# Side-chain swaps in a nanobody against ThiD

We began with a nanobody of 118 residues that had no settled place on its target: the prediction could not say with confidence how it sat. That target was ThiD, the hydroxymethylpyrimidine/phosphomethylpyrimidine kinase of *Aquifex aeolicus*.

Target sequence: MIALSIAGFDNSGGAGTLADIRTFKHFGIYGVAVITALAVQNTQKVYEVFPIPPDVVKEELKAIFEDFPIKGVKIGMLANKEIAEVVYETLKSKKTNFIVLDPVFRSKSGRELLSEEGVEFLKSEFIKIVDLITPNVPEAEILCGEEIKSLEDVKNCAQKIYSLGAKSVLIKGGHLKGNYAIDILYDGKSFYEFKAPKIAGKTPRGTGCVYSSAILANYLRHKDLIKAIKTAKDFITEAIKNSKKLGKGYEIMDF

Starting nanobody: EVQLVESGGRLVRTGGSLRLSCAASGSRFSDYAMGWFRQAPGKEREVVALIYRSVGETWHADFVKGRFTISRDNAKNTVYLQMNSLKPEDTAVYYCAASYEGFGFDYWGQGTQVTVSS

Every structure and binding effect here was computed, and none was measured. Residues are numbered sequentially along each chain, without an antibody numbering scheme. Each design made one swap in the best sequence so far, which I'll call the reference.

## V55→N

Scoring V55→N suggested essentially unchanged binding to the target. This swap, in the nanobody's CDR2 loop, replaced a branched hydrophobic side chain with a polar amide of similar size. Neither version could be placed reliably on ThiD, so we had no contacts to compare. The starting design remained the reference.

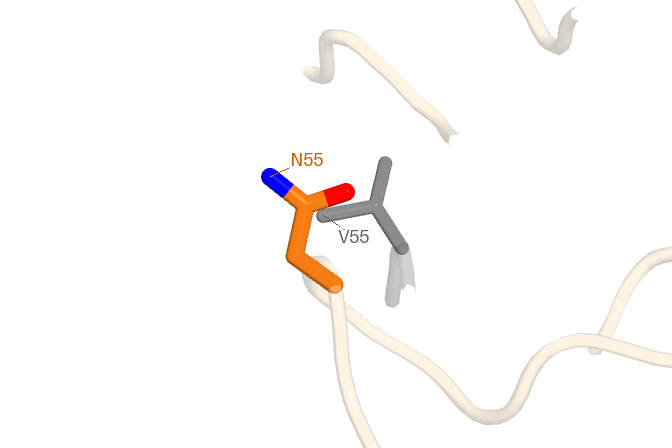
The V55→N site, with no target residue near enough to draw; close-ups show the old side chain in gray, the new one in orange and target residues in blue. Throughout, dashed lines are the polar contacts of just the one model drawn; some don't hold up in repeat predictions, and the text doesn't count them.

## V55→M

The V55→M variant's predicted affinity probably sank below that of the reference. Methionine kept the position hydrophobic but made the side chain longer and more flexible. The nanobody still found no convincing orientation, so contacts could not explain the decline, and we stayed with valine.

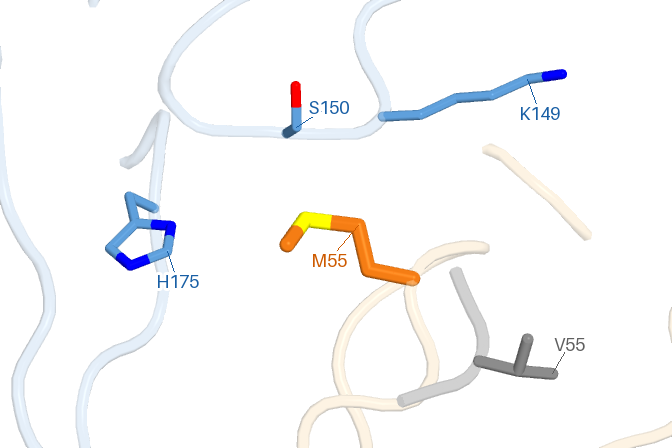
V55→M, with the old binder laid onto the new pose, beside target K149, S150 and H175.

## V55→G

The V55→G variant, set against the reference, was predicted to be a far stronger binder. With the side chain gone, the nanobody took up a well-defined position, in which G55 only brushed the target's K149.

So faint a contact could hardly account for so large a gain. Glycine takes up little room and allows backbone angles that other residues find costly. It may have let CDR2 fit against the target in a way that valine, asparagine and methionine did not. This design became the reference, and G55 was carried forward.

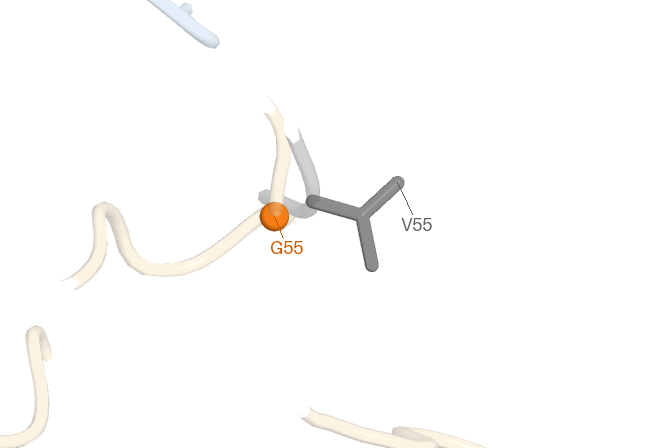
V55→G, with the old binder laid onto the new pose and no target residue close enough to draw.

## E57→Q

Scoring E57→Q suggested much poorer binding to the target. In the reference, E57 of CDR2 made a backbone-to-backbone hydrogen bond with target K149, rested against S150 and hydrogen-bonded to the backbone of L151. With glutamine, the nanobody's placement became uncertain.

Notice that glutamine has nearly the same shape and could in principle make the same backbone pairing. What it lacks is the charge. A carboxylate is a strong acceptor for backbone NH groups, especially near the start of a helix, and that may be why glutamate suited the spot beside L151. We kept E57.

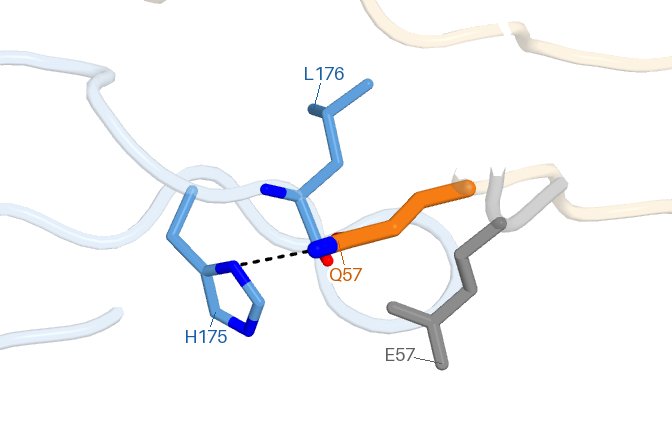
E57→Q, with the old binder laid onto the new pose, beside target H175 and L176.

## G104→W

The G104→W variant's predicted affinity probably stayed level with the reference. G104, in CDR3, had only grazed target K198 and I199. Tryptophan lay against both and also reached P197, T237 and I240.

Elsewhere, the nanobody's E1 met target Y250, its S27 hydrogen-bonded to the backbone of target S109, and its D31 met target P138, while its S54 left target E147. The broader contact brought no clear benefit, perhaps because fitting in such a large ring cost as much as it gained. The reference kept its glycine.

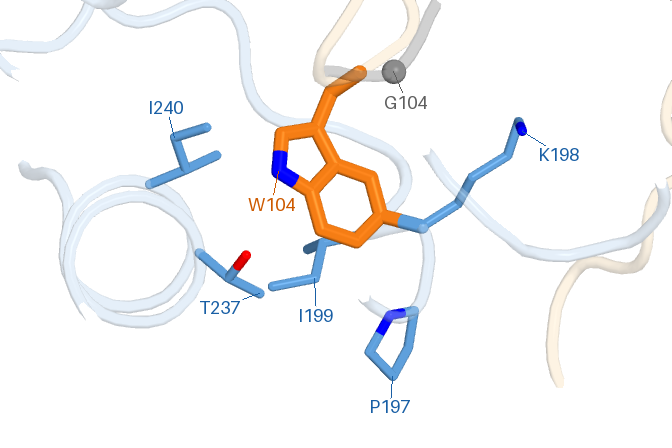
G104→W among target P197, K198, I199, T237 and I240.

## G104→H

Set against the reference, the G104→H variant was modelled as a far weaker binder. Where glycine had sat lightly beside target K198 and I199, histidine left us without a trustworthy complex. One possibility is that a bulky polar ring could not satisfy its hydrogen bonds among the hydrophobic side chains nearby, but we had no reliable contacts to check that against. The swap was dropped.

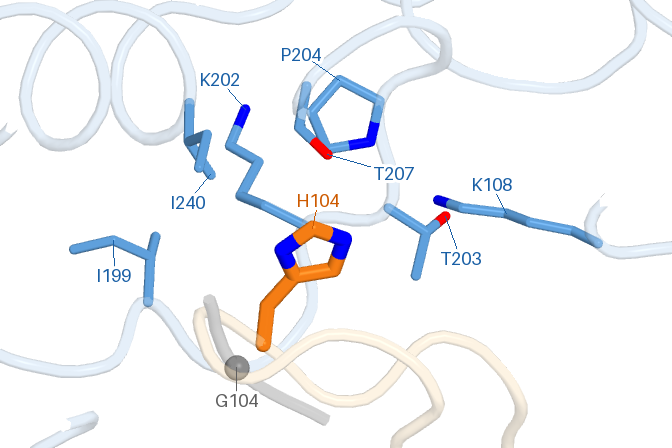
G104→H with target K108, I199, K202, T203, P204, T207 and I240.

## G104→F

Scoring G104→F suggested better binding to the target. In place of glycine's glancing contacts, phenylalanine settled against target T203, P204, T207 and I240. The backbone of the nanobody's G102 also gained a hydrogen bond to target K198.

A proline ring, an isoleucine and threonine methyl groups make a good surface for a nonpolar ring. My reading is that both size and polarity mattered, since the larger tryptophan had occupied a mostly different patch and the more polar histidine had fared badly. F104 joined G55 in the new reference.

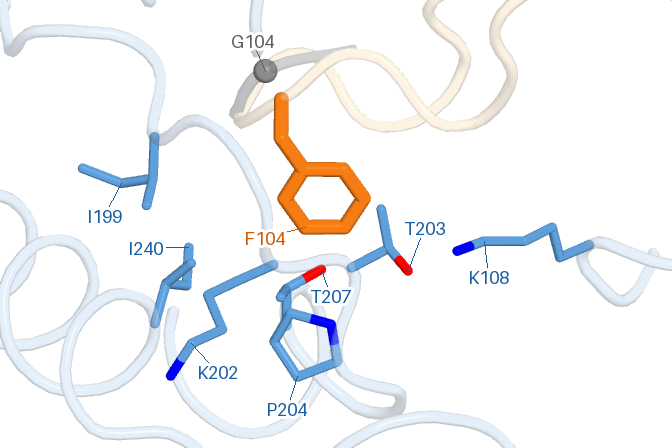
G104→F with target K108, I199, K202, T203, P204, T207 and I240.

## F104→S

The F104→S variant's predicted affinity probably slipped slightly below that of the reference. Serine gave up phenylalanine's contacts and leaned on target I199 instead. In CDR1, the nanobody's R28 lost its hydrogen bonds to the backbone of target S107 and K108, along with its contact with G110.

New interactions may have softened the loss. The nanobody's E1 paired backbone to backbone with target K108 and formed a salt bridge with R205, and its S27 hydrogen-bonded to the backbone of target S109. A ring at 104 thus looked helpful without being essential, and we kept F104.

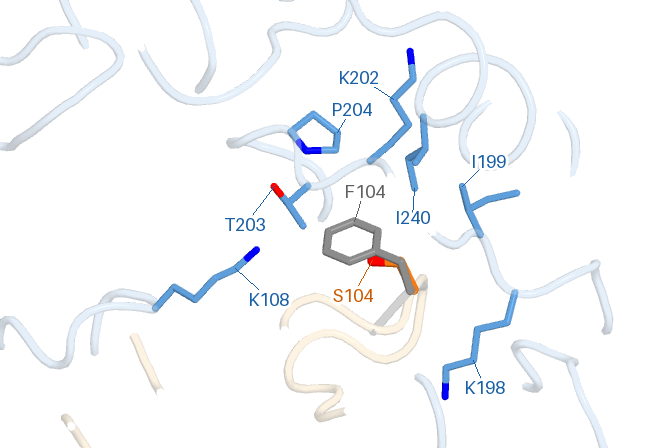
F104→S with target K108, K198, I199, K202, T203, P204 and I240.

## S99→G

The S99→G variant, compared with the reference, was predicted to bind far more weakly. S99, in CDR3, had made only a marginal contact with target K198, yet with glycine the nanobody could no longer be placed with confidence. The contacts did not explain that. Glycine may have loosened a loop that needed to hold its shape, a reminder that its benefit at 55 did not transfer to every position. The reference stood.

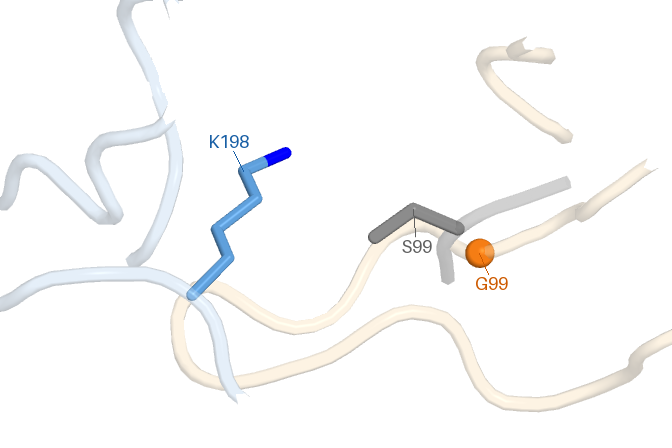
S99→G beside target K198.

## Y52→D

Scoring Y52→D suggested much poorer binding to the target. Y52 of CDR2 had nestled against target I148, K149, S150 and L176, and hydrogen-bonded to the backbone of L151 and G174. It therefore bridged two separate stretches of ThiD.

With aspartate, no dependable binding arrangement emerged. A short, charged side chain presumably could supply neither the ring's packing surface nor the reach of its hydroxyl. Tyrosine stayed.

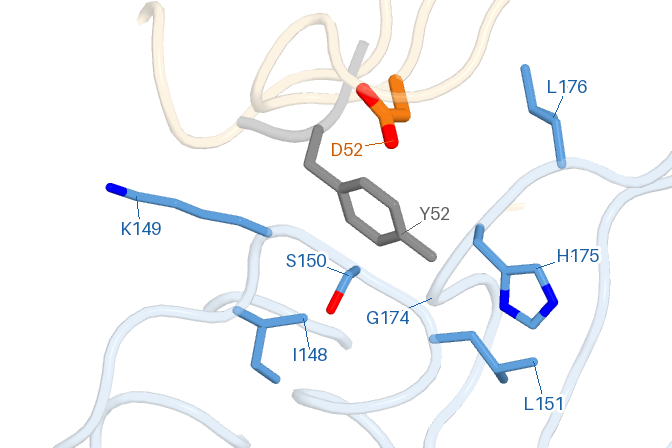
Y52→D among target I148, K149, S150, L151, G174, H175 and L176.

## S99→D

The S99→D variant's predicted affinity probably rose slightly above that of the reference. Aspartate turned serine's faint contact with target K198 into a salt bridge, a natural pairing for a lysine.

There were trades elsewhere. The nanobody's R28 and F103 gained contacts with target R106 and K172, respectively. Its R53 left target V137, its S54 lost a hydrogen bond to target E141, and its G102 lost the backbone hydrogen bond to K198. Those losses may explain why the gain was small. D99 went forward into the reference.

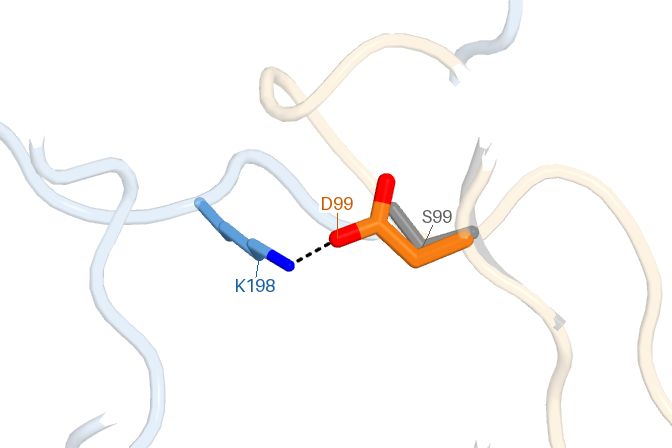
S99→D beside target K198.

## F105→E

Set against the reference, the F105→E variant was modelled as a roughly equivalent binder. F105 of CDR3 had rested on target K198, and glutamate kept that contact while adding a salt bridge. The nanobody's E1 gained a hydrogen bond to target Y250, and its R28 shifted its packing from target R106 to K108 and S109.

Since K198 already had D99 as a partner, a second acid may have had little to add. We retained F105.

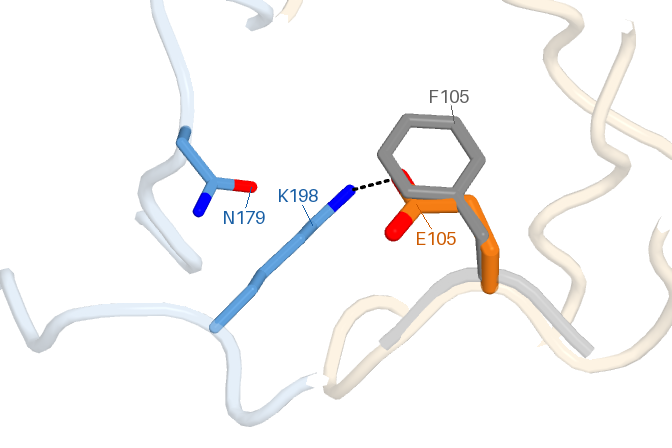
F105→E beside target N179 and K198.

## D106→Q

Scoring D106→Q suggested about the same binding to the target. D106 of CDR3 had both touched target K108 and formed a salt bridge with it, whereas glutamine kept only the packing.

Meanwhile, the nanobody's D31 formed a salt bridge with target R106 as its R28 left that residue, its E1 hydrogen-bonded to target Y250, and its R53 regained target V137. Either these changes compensated or the original salt bridge was worth little. The reference kept D106.

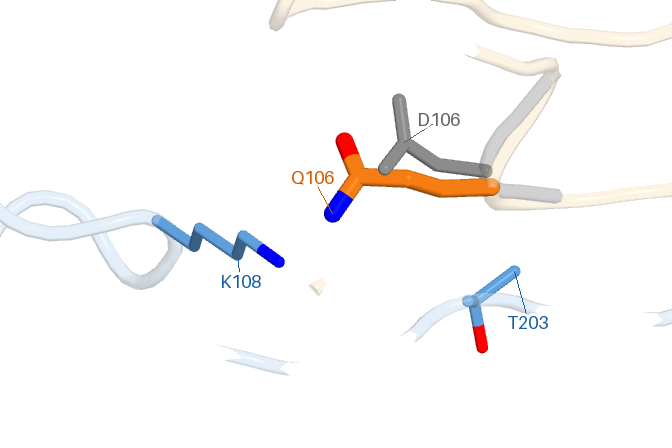
D106→Q beside target K108 and T203.

## R53→F

The R53→F variant's predicted affinity probably fell below that of the reference. R53 of CDR2 had lain along target P138 and E141, making a salt bridge with the glutamate. Phenylalanine packed against V137 and P138 but offered no charge.

The nanobody's D31 also met target P138 and came close to E141, putting two negative charges together. Its Y52 gained a hydrogen bond to the backbone of target L176, but its R28 lost packing with target R106 and G110, and its S54 with target E147. The poorer charge match around E141 seemed the likeliest cause, and R53 stayed.

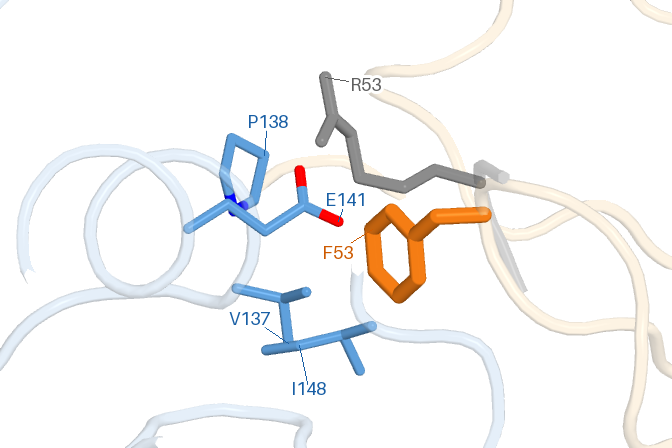
R53→F with target V137, P138, E141 and I148.

## V55→G, G104→F and S99→D together

The best design overall carried these three swaps. It had a confidently modelled interface and was predicted to bind far better than the start.

Final nanobody: EVQLVESGGRLVRTGGSLRLSCAASGSRFSDYAMGWFRQAPGKEREVVALIYRSGGETWHADFVKGRFTISRDNAKNTVYLQMNSLKPEDTAVYYCAADYEGFFFDYWGQGTQVTVSS

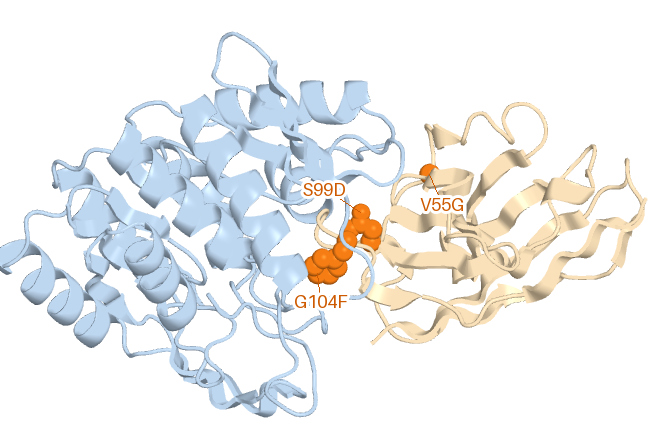
The whole final complex, with the target in pale blue, the binder in pale orange and the side chains that differ from the start as orange spheres.

So what did this target want from a binder? In CDR2, the predictions favored glycine at 55, the largest single gain, along with tyrosine at 52 and glutamate at 57 to engage the target's backbone around L151. They also favored arginine at 53, facing target E141. The nanobody's A33, V47, L50 and W59 covered the target loop from L176 to N179, and its R28 held the loop from R106 to G110, though none of these was varied.

In CDR3, the predictions favored phenylalanine at 104, next to the untested F103, with both rings lying against target T207 and I240. They modestly preferred aspartate at 99, opposite target K198. Positions 105 and 106 each tolerated the one alternative tried.

The choices they argued against were valine, asparagine or methionine at 55, a neutral amide at 57, a short acid at 52, a nonpolar ring at 53, glycine at 99 and histidine at 104.